# Replacements in a nanobody against PurS

The starting design is a 126-residue nanobody modelled against the edge of a beta sheet in PurS, a subunit of phosphoribosylformylglycinamidine synthase from Alphaproteobacteria.

Target sequence: MTSEETTFRFKVEVVLKNGVLDPQGEAIKQSININRLGNVLEAKQGKLFELSVSSKNIEYAIKDVEKICSDLLTNSVIEDYKYYEVSE

Starting nanobody: QVQLVESGGGLVQAGDSLRLSCAASGRTYISGSMGWFRQALGKEREFVAVIKLSDGSTYYTDSVKGRFTISRDNAKNTVYLQMNSLKPEDTAVYYCARDDYGRSLSIIKSGRDDYWGQGTQVTVSS

Numbering runs sequentially along each chain, without an antibody scheme. All structures and binding effects here are predictions from computer-built interfaces, not measurements.

CDR1 lies along the target strand that includes D80 to Y84. The binder's R27, Y29, I30 and S31 all touch it, with Y29 also hydrogen-bonding to target E13 and I30 reaching target F10 and I62. In CDR2, S54 hydrogen-bonds to target E66 on a helix. CDR3 meets the start of the strand through Y101, G102 and R103, which forms a salt bridge with target D80.

Each round builds on the reference, the best design so far. Replacements always refer to the binder.

## Round 1: Y29F+I30Y+S31A

Summary for Y29F+I30Y+S31A: a large predicted setback. Phenylalanine lacks the hydroxyl Y29 offers target E13, and alanine cannot copy the side-chain hydrogen bond from S31 to the backbone of target Y83. Tyrosine also adds bulk at 30. The variant has no reliable placement, so these are only possible causes.

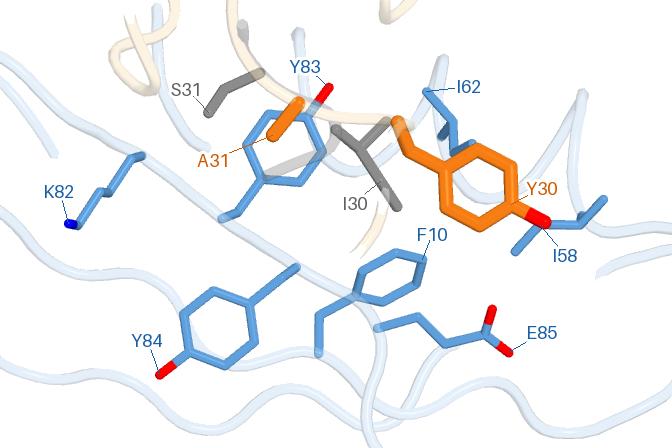
I30Y and S31A near target F10, I62 and Y83, with old side chains gray, new ones orange and target residues blue. Dashes in these pictures mark polar contacts in a single prediction; the text follows the consensus of the predictions, so the two can differ.

## Round 2: T28F+S31W

The thing to know about T28F+S31W is that it is predicted to weaken the interaction greatly. T28 only grazes target Y84, whereas S31 nestles against target Y81, K82 and Y83. Tryptophan may be too large there, though no trustworthy complex emerges to show it.

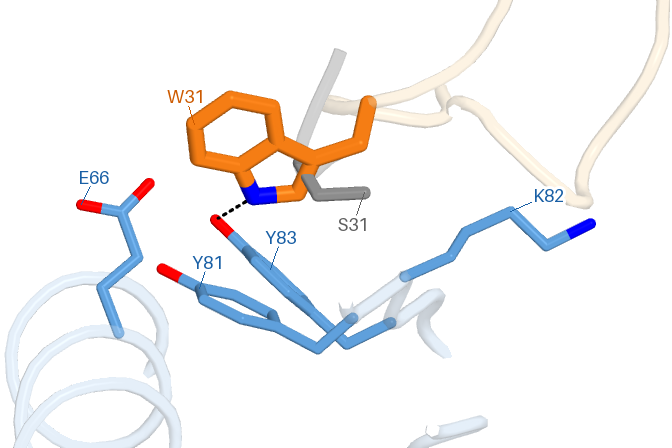
S31W beside target E66, Y81, K82 and Y83.

## Round 3: Y29W+D100S+Y101E

The Y29W+D100S+Y101E variant looks, in the model, like a far worse binder than the reference. Its position is unresolved. D100 is peripheral, but Y101 covers target V15, D80, Y81 and K82. Glutamate plausibly costs that aromatic surface while bringing negative charge near target D80.

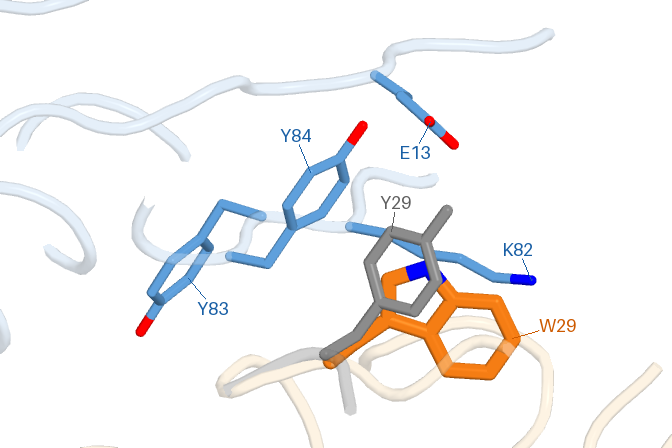
Y29W beside target E13, K82, Y83 and Y84.

## Round 4: Y29W+S31N+G102I

Summary for Y29W+S31N+G102I: a major computed setback, with no dependable binding geometry. G102 makes a backbone hydrogen bond with target Y81. Glycine allows close approach and unusual backbone angles that branched isoleucine may not, although both CDR1 side chains grow too.

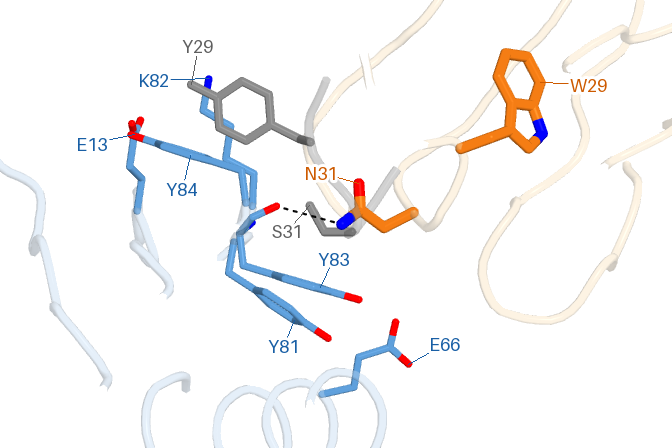
S31N and Y29W near target E13, Y81, K82, Y83 and Y84.

## Round 5: Y29L+S54D

The thing to know about Y29L+S54D is that it sharply weakens the modelled interaction. Leucine removes the ring lying against target K82, Y83 and Y84, while aspartate puts an acid where serine bonds to acidic target E66. Either could matter, and the new arrangement is too uncertain to say.

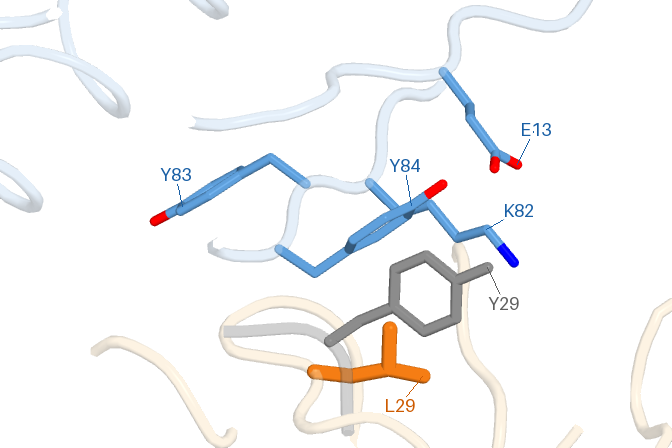
Y29L beside target E13, K82, Y83 and Y84.

## Round 6: T28I+S31F+G102N

The T28I+S31F+G102N variant looks like a much worse binder than the reference in the prediction. No convincing fit is found. S31 and G102 both bond to the target strand's backbone, so enlarging them may hold the loops too far away.

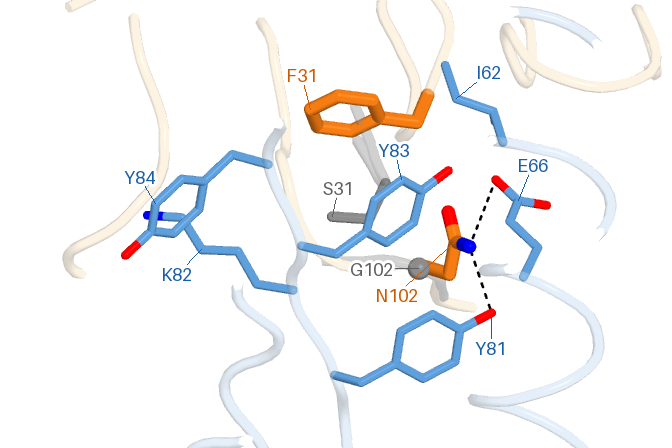
S31F and G102N near target E66, Y81, K82 and Y83.

## Round 7: R27Y+S31N+G102F

Summary for R27Y+S31N+G102F: a severe predicted setback. The replacements alter R27, which rests on target Y84, and again enlarge the small residues facing target Y81 and Y83. Crowding is a reasonable guess, but the model cannot seat this variant with confidence.

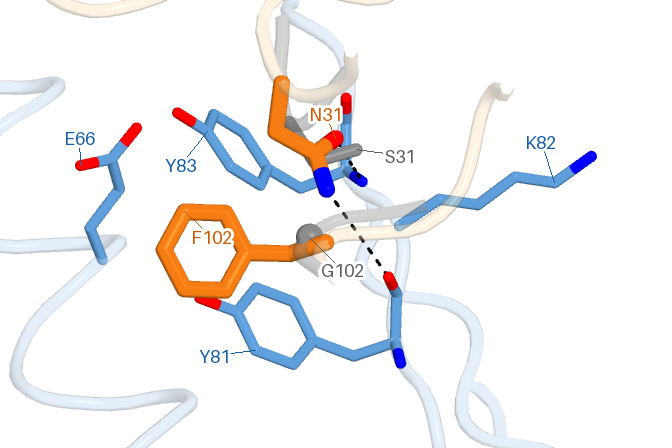
S31N and G102F near target E66, Y81, K82 and Y83.

## Round 8: R27S+S54D

The thing to know about R27S+S54D is that it is expected to weaken the interaction. Short S27 loses arginine's contact with target Y84. D54 still touches target E66, but like charges now sit together in place of the hydrogen bond, which suggests repulsion. Binder S31 also loses contact with target Y81.

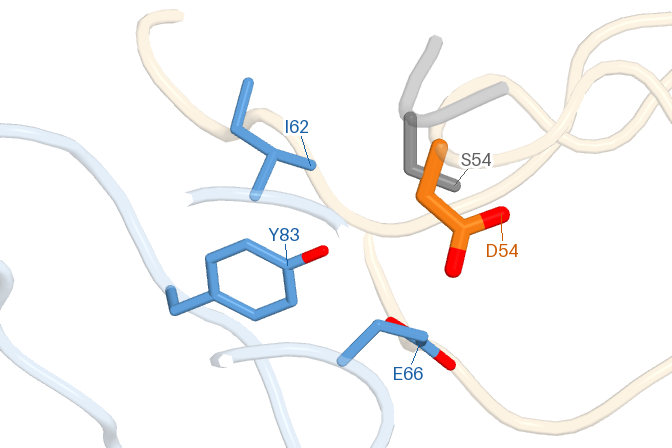
S54D beside target I62, E66 and Y83.

## Round 9: L53F+Y101F

The L53F+Y101F variant looks like a better binder than the reference in the model, and both replacements carry forward. F101 keeps tyrosine's contacts with target V15, D80, Y81 and K82, suggesting that the ring is enough without the hydroxyl. Position 53 makes no consistent contact before or after, and binder Y29 loses touch with target E13. These contacts do not explain the gain, and neither replacement is tested alone.

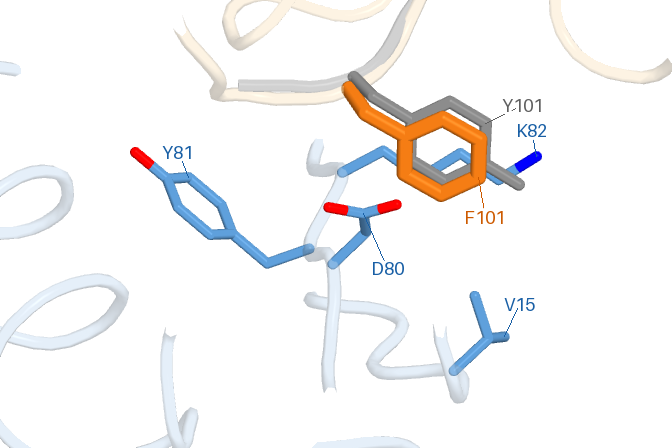
Y101F beside target V15, D80, Y81 and K82.

## Round 10: Y29F+I30S

Summary for Y29F+I30S: a large computed setback against the new reference. F29 keeps target K82 and Y84 but loses Y83. S30 retains the backbone hydrogen bond to target Y83 and still touches I62, yet gives up isoleucine's contacts with target F10, Y84 and E85. Binder S31 also leaves target Y81, and binder S54 leaves target E66. Backbone pairing apparently needs the surrounding packing as well.

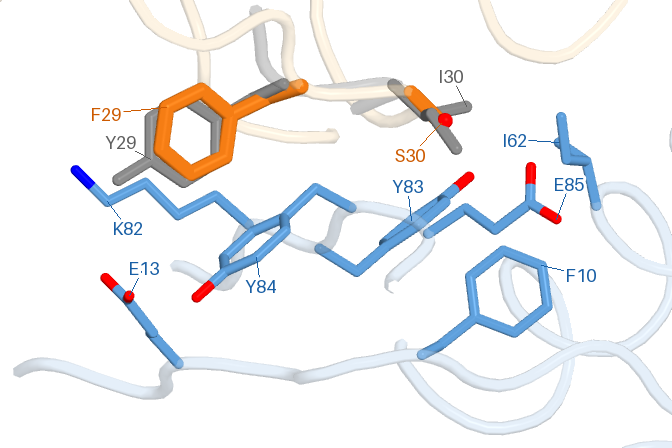
I30S and Y29F near target F10, I62, K82, Y83 and Y84.

## Round 11: Y29G+I30R+S54T

The thing to know about Y29G+I30R+S54T is that it greatly weakens the predicted interaction, leaving the placement uncertain. Glycine removes the ring from the target strand, and arginine brings charge to the largely hydrophobic patch around target F10 and I62. Any effect of the extra methyl at 54, near target E66, cannot be separated out.

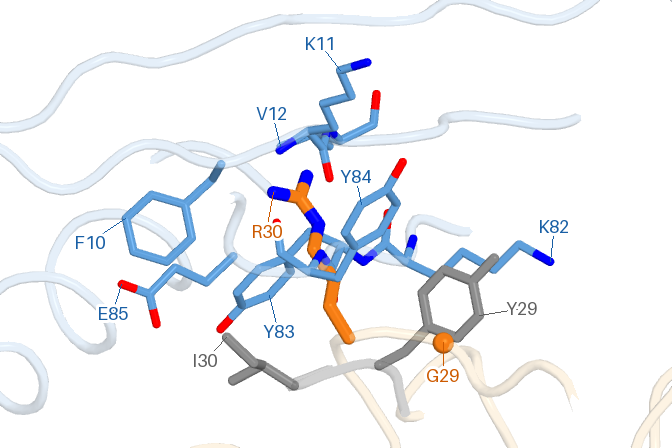
I30R and Y29G near target F10, K82, Y83 and Y84, with the variant laid onto the earlier design's pose.

## Round 12: R27I+R112E+D113N

The R27I+R112E+D113N variant looks like a worse binder than the reference in the calculation. R112 sits near the like-charged target K44, while E112 just brushes target N18. Against that possible relief, I27 loses target Y84 and N113 loses the hydrogen bond D113 makes to target N18. Binder Y29 regains target E13, but binder S31 loses target Y81. The losses seem to dominate.

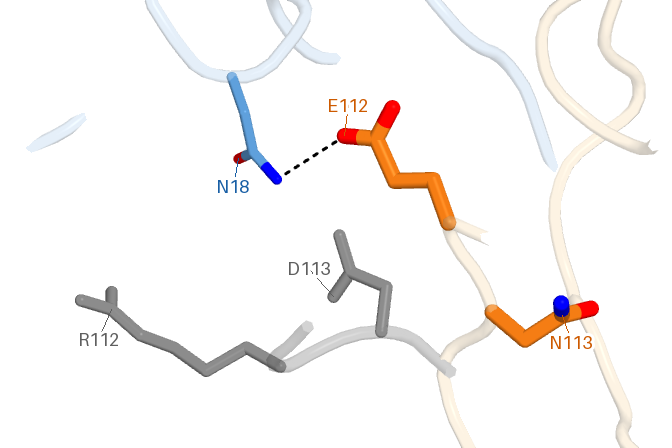
R112E and D113N near target N18, with the old binder laid onto the new pose.

## Round 13: Y29R+S31V+F101W

Summary for Y29R+S31V+F101W: a steep predicted setback, with no credible complex to inspect. Arginine could repel target K82, valine lacks the hydroxyl that bonds to the backbone of target Y83, and tryptophan may overfill the space beside target V15.

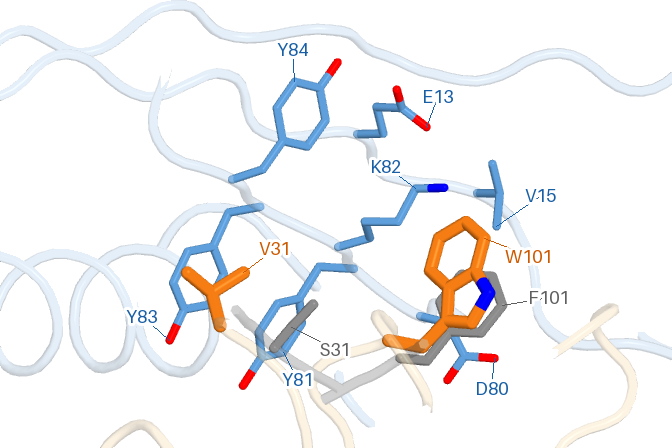
F101W and S31V near target V15, D80, Y81, K82 and Y83.

## Round 14: I30Y+S54R+R112G

The thing to know about I30Y+S54R+R112G is that it heavily weakens the computed interaction. R54 gains a salt bridge with target E66, and G112 removes the like charge near target K44. Y30 keeps target F10, I62 and the backbone bond to Y83, but loses Y84 and E85. Binder S31 loses target Y81 and K82 and its hydrogen bond to Y83. The larger side chains may shift CDR1, costing more than the salt bridge returns.

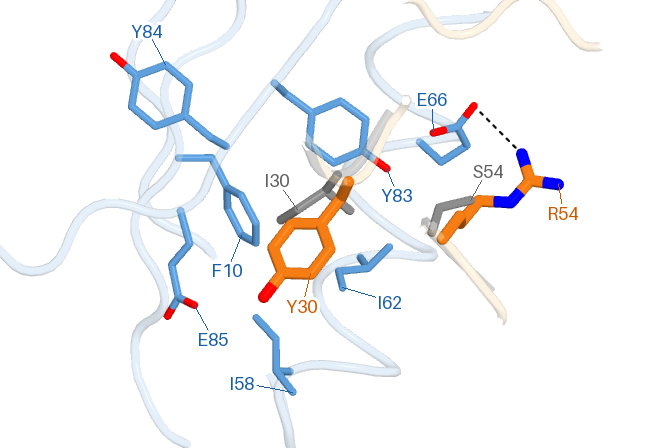
I30Y and S54R near target F10, I62, E66 and Y83.

## Round 15: S106D+R112K+D114A

The S106D+R112K+D114A variant looks like a better binder than the reference in the prediction, so all three replacements are kept. None of the new side chains touches the target consistently. K112 remains positive but no longer sits close to target K44 as arginine does, which may ease repulsion. An effect on CDR3 shape is also possible, but the contacts settle little and no replacement is isolated.

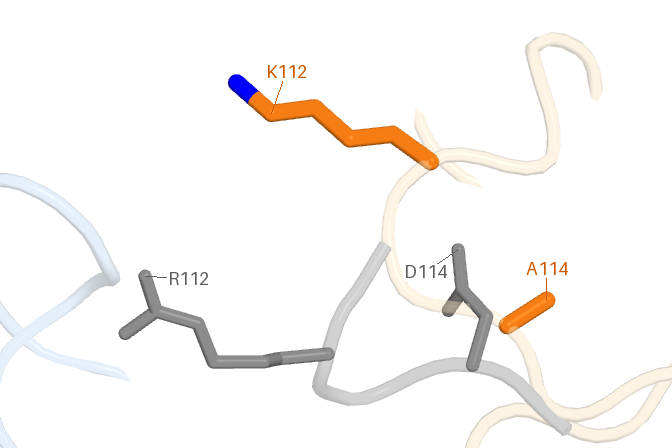
R112K and D114A, with the old binder laid onto the new pose and no target residue close enough to draw.

## Round 16: R27K+S31Y+G102F

Summary for R27K+S31Y+G102F: a large modelled setback against the updated reference. Lysine preserves the charge of R27 beside target Y84, but bulky rings replace the small residues bonding to target Y83 and Y81. A clash is plausible, though the binder's position cannot be pinned down.

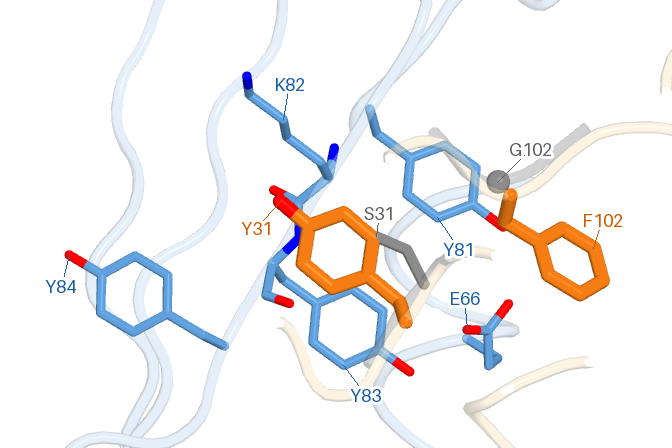
S31Y and G102F near target Y81, K82 and Y83, with the variant laid onto the earlier design's pose.

## Round 17: Y29E+I30Y

The thing to know about Y29E+I30Y is that it is predicted to weaken the interaction drastically. Glutamate might pair with target K82, but it removes the ring against target Y83 and Y84, while tyrosine may fit poorly where I30 meets target F10 and I62. No reliable arrangement appears.

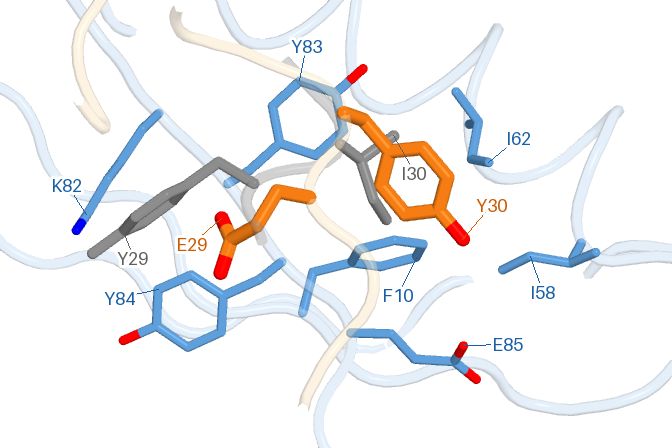
I30Y and Y29E near target F10, I62, K82, Y83 and Y84.

## The resulting design

The best design overall comes from round 15 and carries L53F+Y101F+S106D+R112K+D114A. It is predicted to bind far better than the start, with moderate confidence in the modelled interface.

Final nanobody: QVQLVESGGGLVQAGDSLRLSCAASGRTYISGSMGWFRQALGKEREFVAVIKFSDGSTYYTDSVKGRFTISRDNAKNTVYLQMNSLKPEDTAVYYCARDDFGRSLDIIKSGKDAYWGQGTQVTVSS

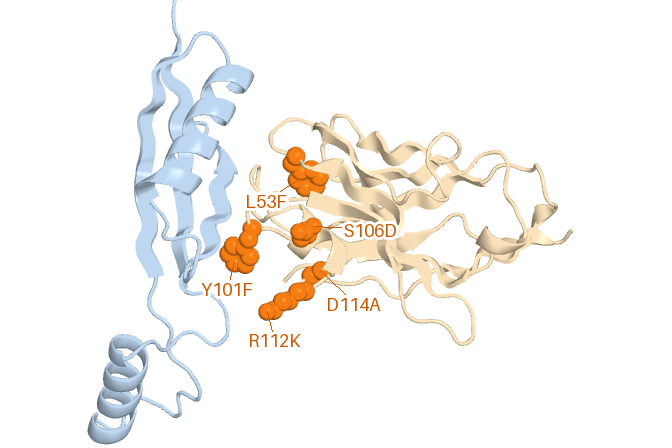
The whole final complex, with the target pale blue, the binder pale orange and side chains that differ from the start as orange spheres.

## What this target wants from a binder

The predictions favor close pairing with the target strand from D80 to Y84. Binder I30 and G102 bond backbone to backbone with target Y83 and Y81, and S31 adds a side-chain bond to the backbone of Y83. That points to keeping serine at 31, glycine at 102 and a medium, branched hydrophobe at 30, facing target F10 and I62.

Around that core, the favored binder has tyrosine at 29, phenylalanine at 101 and arginine at 27 reaching target Y84. It also keeps a small, neutral S54 beside target E66, R103 paired with target D80, and D113 bonded to target N18.

The models argue against bulk at 31 or 102, acids at 54 or 101, and trading strand contacts for a salt bridge. Every variant that alters 29, 30, 31 or 102 is predicted to bind far worse, while the gains combine a conservative ring change with replacements outside the core. Since replacements always come in groups, each single-position preference remains an inference.